Nanobody variants against competence protein ComFB

The target is the competence protein ComFB from Pseudomonadota, and the sequence used here may represent a single domain of it.

Target sequence: MVFNFEQVHNYYERLVFEEVAGRARAHPSFTADMLADVACVALNRLPARYVRHDVDMMFYLTEQERQAIELSLEEVLQFAFGFVGARAAKQVA

The site is almost entirely helical and mixes hydrophobic and charged side chains. The binder is a 115-residue nanobody (VHH), numbered sequentially along its chain and not by an antibody scheme.

Starting nanobody: QLQLVESGGGLVQAGGSMRLSCAASRNIADDEMGWHRQAPGKQRELVAKILSGIIAYADSVKGRFTISRDNTKNTVYLQMNSLKVEDTAVYYCAAQKIYSIKLYWGQGTQVTVSS

Co-folded model of the target and the binder:
Amino acid sequence: MVFNFEQVHNYYERLVFEEVAGRARAHPSFTADMLADVACVALNRLPARYVRHDVDMMFYLTEQERQAIELSLEEVLQFAFGFVGARAAKQVA
Amino acid sequence: QLQLVESGGGLVQAGGSMRLSCAASRNIADDEMGWHRQAPGKQRELVAKILSGIIAYADSVKGRFTISRDNTKNTVYLQMNSLKVEDTAVYYCAAQKIYSIKLYWGQGTQVTVSS
Repeated sequence: MVFNFEQVHNYYERLVFEEVAGRARAHPSFTADMLADVACVALNRLPARYVRHDVDMMFYLTEQERQAIELSLEEVLQFAFGFVGARAAKQVA
Repeated sequence: QLQLVESGGGLVQAGGSMRLSCAASRNIADDEMGWHRQAPGKQRELVAKILSGIIAYADSVKGRFTISRDNTKNTVYLQMNSLKVEDTAVYYCAAQKIYSIKLYWGQGTQVTVSS
């Protein structure tokens, strides 16, 4: 039997990637590497939620849980963009 | 931008049936689609939802309501049978894309169940 763990991932990964991509226009000075750093910073501030299929978690979220995740994503992404931006400005200076 | 338009609401007598439709402005095959309702003076509540063939219902409607979809028409349906006066509400279609936390809403359709 061949084991395959490649599907195992953190549920928040795709949510964060989509949110960073959607916000990139508001941060035109951010490079692709900086946007990846934003994703890393955001993900490290979210709880671990490992799944094989995103739909298995998505479907079973209550509306209250969905709203809590939405709020958490907003908070961590605001922080992550600020953190990466401030770090990059310090390095240029 | 996803647009959702509900139709099929109206007045029906208790014990009757009604089918609601929700037309989407794009392909919804990969979306979680749902029906919610809001009765006067109450909070909006989930009625039914469907994602990739998995279906869930609120306890109050199990056995009476059926959600389905036709992806070739980008349309979601709610078949409501054995209607009760307490089913009176504005019914909203909702959509959530895979990989998004955002929930999109239609404008709603009124369902009124008379005794």

On the target, the site takes in Arg14, Leu15, Glu18, Glu19 and Arg23, a stretch from Asp54 to Leu61, and a helical face running from Glu63 to Leu73. All structures and binding changes here are computed predictions, not measurements. Each mutant is built on the best design so far, called the incumbent, and compared with it.

The first mutant combines L51G in CDR2 with Q96S in CDR3 and gives a large predicted loss. In the starting nanobody, Leu51 rests against target Val55 and Phe59, while Gln96 lies against target Met58. With both side chains cut back, the binder cannot be placed with confidence. Lost packing is a likely cause, though the two mutations cannot be judged separately.

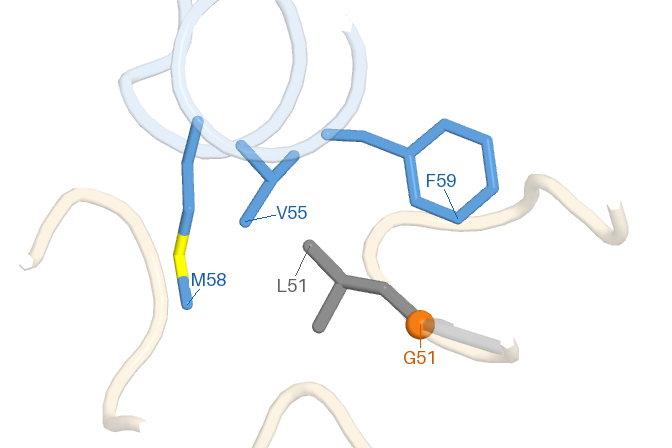
L51G is laid onto the earlier design's pose, with the old side chain in gray, the new residue in orange and target Val55, Met58 and Phe59 in blue. Dashes in these pictures mark polar contacts in a single prediction; the discussion ignores those that don't recur across predictions.

L51I leaves predicted affinity about the same. Isoleucine keeps the contacts with target Val55 and Phe59 and also reaches Met58, and binder Ile98 picks up target Asp54. The position seems to accept another aliphatic side chain of the same size, but the added contacts bring no clear benefit. The starting design remains the incumbent.

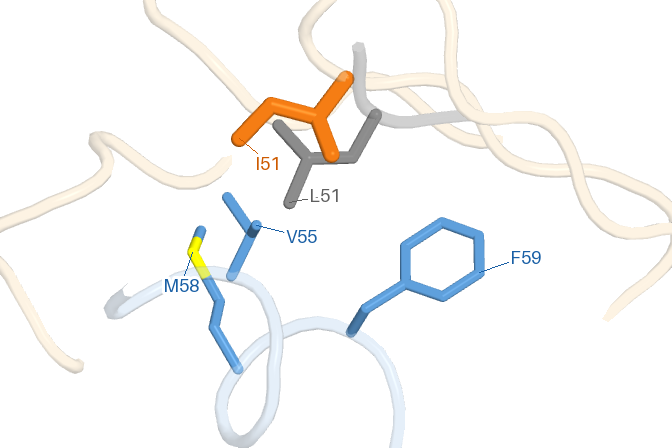
L51I is shown with target Val55, Met58 and Phe59.

Y99M with L103F, both in CDR3, is strongly disfavored by the calculation. Binder Tyr99 originally lies against target Arg14 and Asp54, and binder Leu103 against target Arg66. The mutant removes an aromatic ring at one position and adds one at the other. It has no reliable modelled placement, so contacts cannot show which change matters.

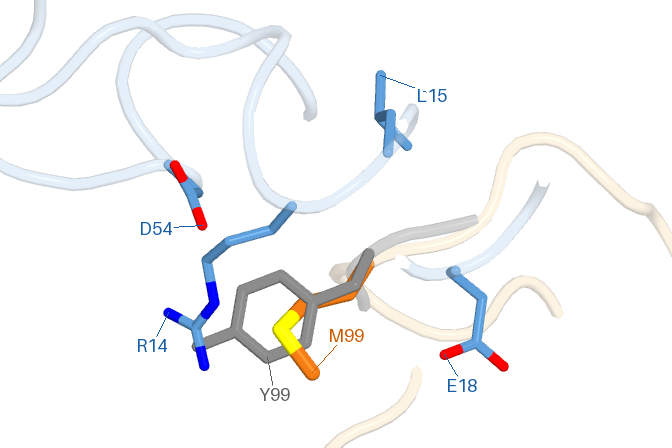
Y99M is shown with target Arg14, Leu15, Glu18 and Asp54.

A56S in CDR2 together with L103R in CDR3 is predicted to stabilize the complex. Ser56 touches target Phe59, as alanine did. Arg103 retains leucine's packing against target Arg66 and adds a salt bridge to target Glu63, which may outweigh the cost of bringing two arginines close together. Binder Gln96 also gains a hydrogen bond to target Arg66, and binder Ile98 meets target Asp54. Both mutations are carried forward in the new incumbent.

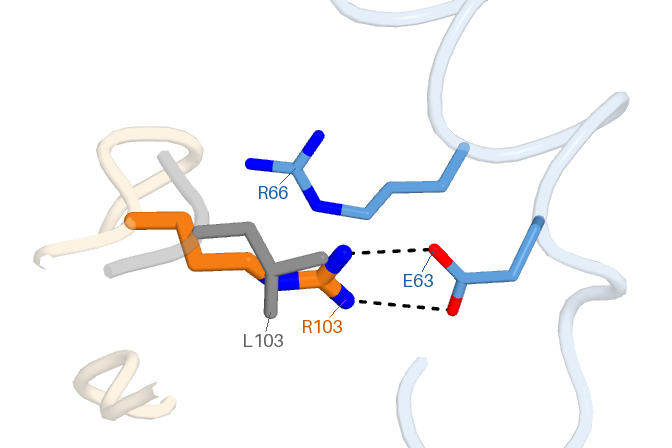
L103R is shown with target Glu63 and Arg66.

With K49S in CDR2, predicted affinity decreases sharply. Binder Lys49 lies along target Phe59 and donates a hydrogen bond to its backbone, whereas serine only grazes that residue. The bond from binder Gln96 to target Arg66 disappears too. Serine can also donate a hydrogen bond, but it is probably too short to reach the same partner or to replace the packing of lysine's carbon chain.

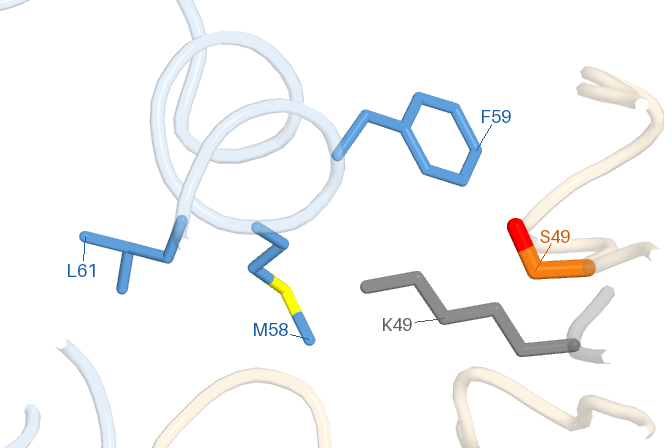
K49S is shown with target Met58, Phe59 and Leu61.

Pairing E32Y in CDR1 with R103D produces a large predicted loss. In the incumbent, Glu32 sits against target Met58 and Phe59, and Arg103 pairs with target Glu63. No dependable arrangement emerges for the mutant. Aspartate would put a negative charge near that glutamate, and tyrosine might crowd the hydrophobic patch, so either could contribute.

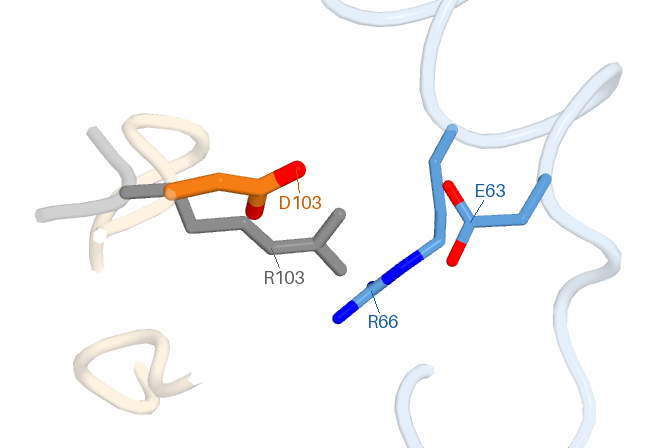
R103D is shown with target Glu63 and Arg66.

I101E with R103E is predicted to destabilize the complex severely. Binder Ile101, in CDR3, nestles against target Arg66, Glu70 and Leu73, and its backbone forms a hydrogen bond with that arginine. The mutant's position on the target is uncertain. Plausibly, one glutamate puts a charge where nonpolar packing is preferred, while the other turns the attraction to target Glu63 into repulsion.

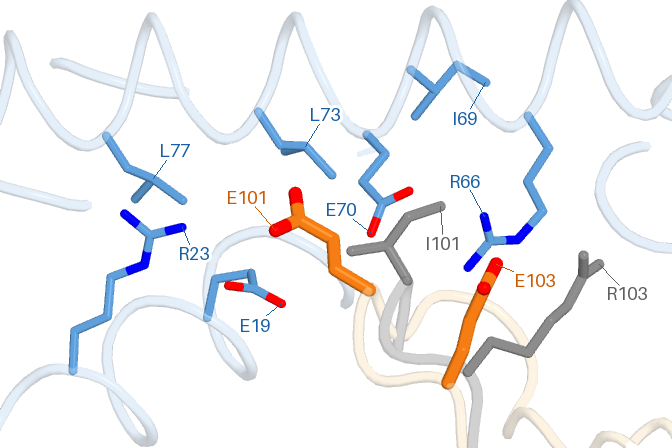
I101E and R103E are laid onto the earlier design's pose, with target Glu19, Arg23, Arg66, Ile69, Glu70, Leu73 and Leu77.

The calculation is essentially indifferent to I50M in CDR2. Isoleucine and methionine both make only marginal contact with target Phe59, although binder Ile98 gains a contact with target Val55. Residue 50 lies between two interface residues but appears to contribute little itself. The mutation is not kept.

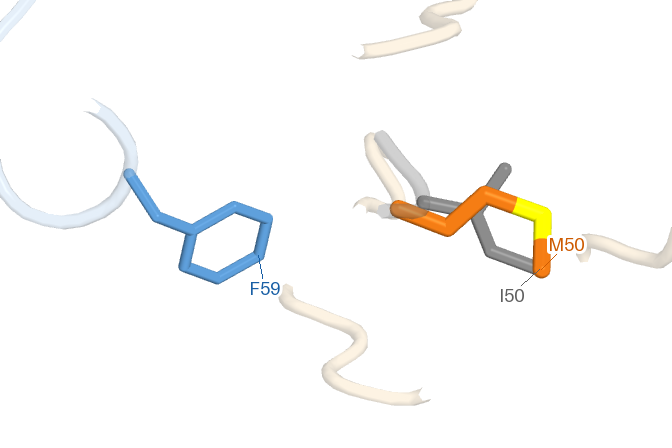
I50M is shown with target Phe59.

L51G and Q96S, now made on the incumbent carrying Ser56 and Arg103, again give a large predicted loss. Binder Leu51 covers target Val55 and Phe59 as before, and binder Gln96 here bonds to target Arg66 as well as touching Met58. The shortened pair leaves no trustworthy model of the complex, which suggests that the improvements elsewhere cannot make up for these contacts.

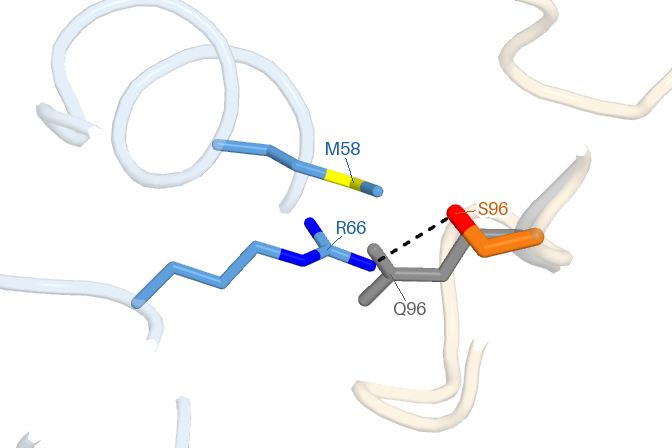
Q96S is shown with target Met58 and Arg66.

I54K in CDR2 brings a predicted gain. Lysine preserves isoleucine's contact with target Phe59 and forms a salt bridge with target Asp56. A carbon chain ending in a positive charge seems well suited to this spot, where a hydrophobic patch borders an acidic residue. Nearby, binder Leu51 gains target Met58, and binder Ile98 trades target Asp54 for Val55. This mutant becomes the incumbent.

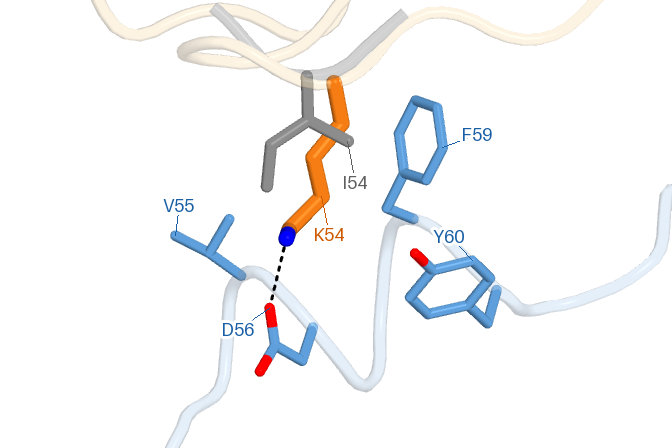
I54K is shown with target Val55, Asp56, Phe59 and Tyr60.

L51S is disfavored by the calculation. Leucine spans target Val55, Met58 and Phe59, but serine reaches only Phe59. Binder Glu32 moves from target Met58 to Phe59, binder Ile98 also loses Met58, and binder Gln96 no longer bonds to target Arg66. A small polar residue apparently leaves the patch poorly covered, in keeping with the earlier tolerance of isoleucine.

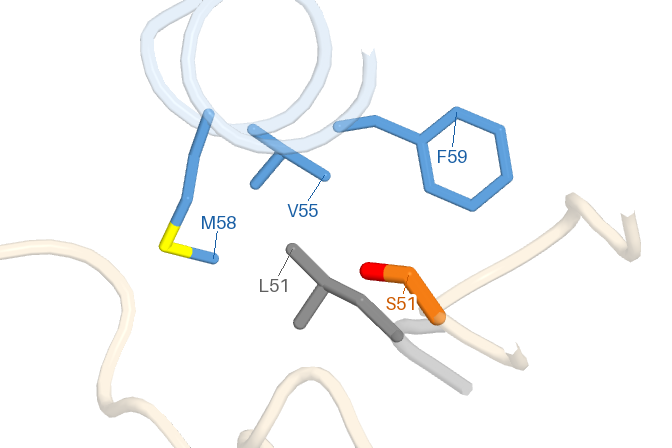
L51S is shown with target Val55, Met58 and Phe59.

When Y99E and K102R are made together in CDR3, predicted affinity increases. Glu99 stays against target Arg14 but gives up tyrosine's contact with Asp54. Where Lys102 only brushed target Arg66, Arg102 forms a salt bridge with target Glu19, despite the nearby positive charge of Arg23. Binder Ile98 and Ile101 gain contacts with target Asp54 and Glu19, respectively. The new ion pair is a plausible contributor, but neither mutation is tested alone. Both pass into the new incumbent.

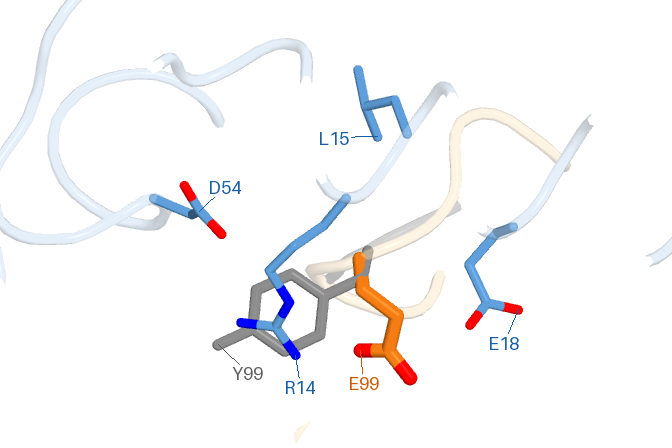
Y99E is shown with target Arg14, Leu15, Glu18 and Asp54.

K49F with E99W is predicted to destabilize the complex greatly. Phe49 touches target Val55, Met58 and Phe59, but cannot make lysine's hydrogen bonds to the backbone of target Phe59 and Leu61. Trp99 keeps the contact with target Arg14 and adds Glu18. The nanobody shifts, separating its Leu51 from target Met58 and Phe59 and its framework Leu46 from target Glu63. The two rings seem to gain local packing at the expense of the overall fit.

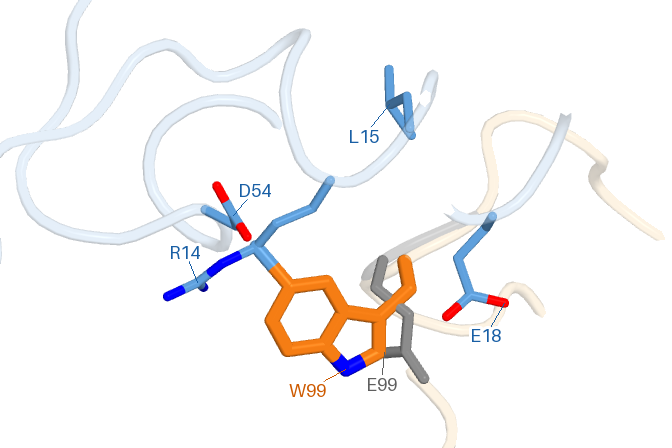
E99W is shown with target Arg14, Leu15, Glu18 and Asp54.

K97F in CDR3 results in a predicted loss. Both side chains scarcely reach target Met58, so direct contacts do not explain the result. In the mutant, binder Glu99 comes close to the like-charged target Asp54, which may point to an indirect effect on the loop.

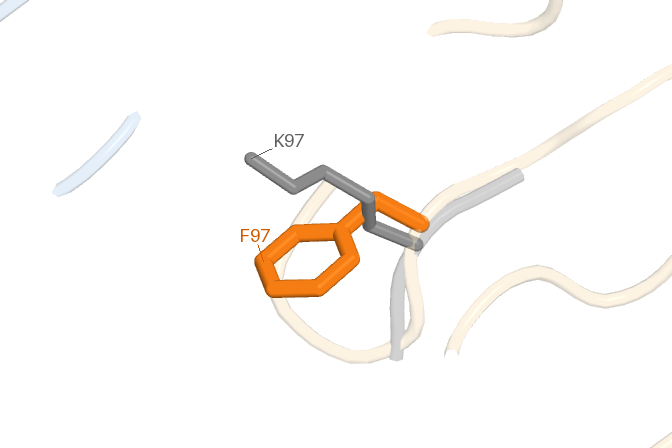
K97F is shown with no target residue close enough to be drawn.

Combining E32L with L51I makes predicted affinity decrease steeply. The mutated positions keep their partners: target Met58 for residue 32, and Val55, Met58 and Phe59 for residue 51. Elsewhere, binder Ile101 gains target Leu15, but binder Leu46 and Lys54 part from target Glu63 and Tyr60, and binder Gln96 loses its hydrogen bond. Since L51I alone was neutral, suspicion falls on E32L, although that earlier test used a different incumbent.

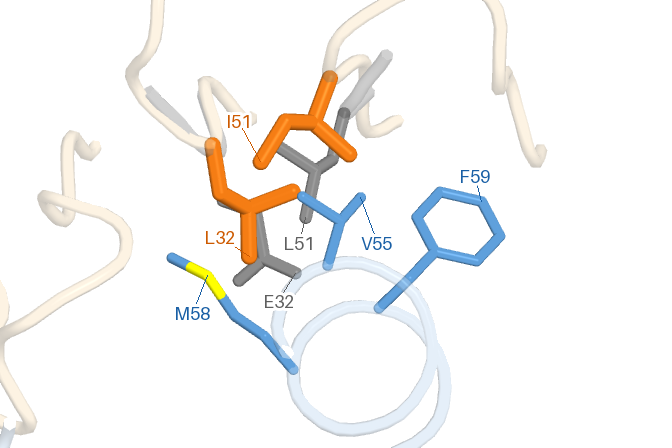
L51I and E32L are shown with target Val55, Met58 and Phe59.

R103L, which restores the starting residue, is disfavored by the calculation. Leucine still leans on target Arg66 but cannot form the salt bridge with Glu63. Also lost are the contacts of binder Leu46 with target Glu63 and binder Ile101 with target Glu19, along with the hydrogen bond from binder Gln96. This single mutation supports a contribution from Arg103 that is separate from A56S.

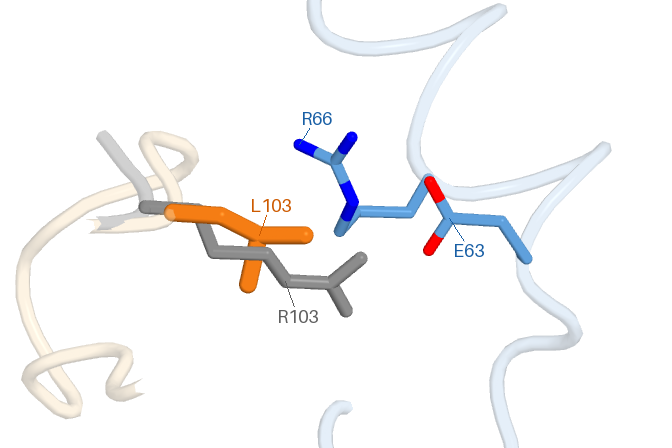
R103L is shown with target Glu63 and Arg66.

S100Y with R103K, both in CDR3, gives a predicted loss. Serine hardly meets target Leu15, whereas Tyr100 settles against target Glu18. Lys103 keeps the salt bridge to target Glu63 and the packing against Arg66. Binder Ile101 gains target Leu15, and binder Arg102 adds a salt bridge to target Glu70. However, binder Leu46 and Lys54 lose target Glu63 and Tyr60, and the hydrogen bond from binder Gln96 is absent. Arginine's shape may matter beyond its charge, or the tyrosine may disturb the loop.

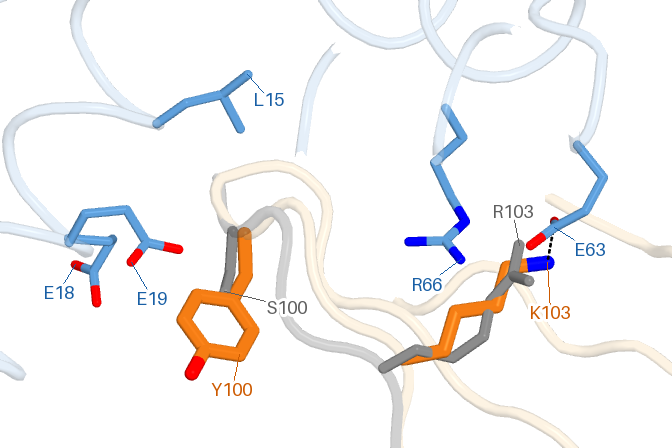
R103K and S100Y are shown with target Leu15, Glu18, Glu19, Glu63 and Arg66.

The best design overall carries I54K, A56S, Y99E, K102R and L103R. It shows a large predicted gain over the start, and its interface is modelled with confidence.

Final nanobody: QLQLVESGGGLVQAGGSMRLSCAASRNIADDEMGWHRQAPGKQRELVAKILSGKISYADSVKGRFTISRDNTKNTVYLQMNSLKVEDTAVYYCAAQKIESIRRYWGQGTQVTVSS

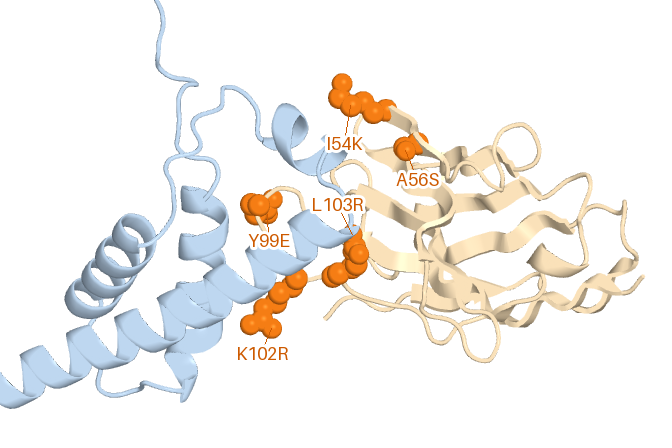
The whole final complex is shown with the target in pale blue, the binder in pale orange and the side chains that differ from the start as orange spheres.

Against ComFB, the predictions favor a binder that covers target Val55, Met58 and Phe59 and places long, positively charged side chains around them. In CDR2, that means an aliphatic residue of leucine's size at 51, Lys49 to reach the backbone of target Phe59 and Leu61, and lysine at 54. In the final model Lys54 lies against target Val55, Phe59 and Tyr60, without its earlier salt bridge. In CDR3, the favored arrangement has hydrophobic Ile98 on the same patch, Ile101 against target Ile69 and Leu73, and arginines at 102 and 103 paired with target Glu19 and Glu63. Binder Glu32 and Gln96 are best retained beside target Met58, and the hydrogen bond from Gln96 to target Arg66 goes missing in several disfavored mutants.

The predictions argue against serine at binder positions 49 or 51, phenylalanine at 97 and leucine at 103. On the less direct evidence of double mutants, they also discourage acidic residues at 101 and 103, an aromatic ring at 49, and leucine or tyrosine at 32.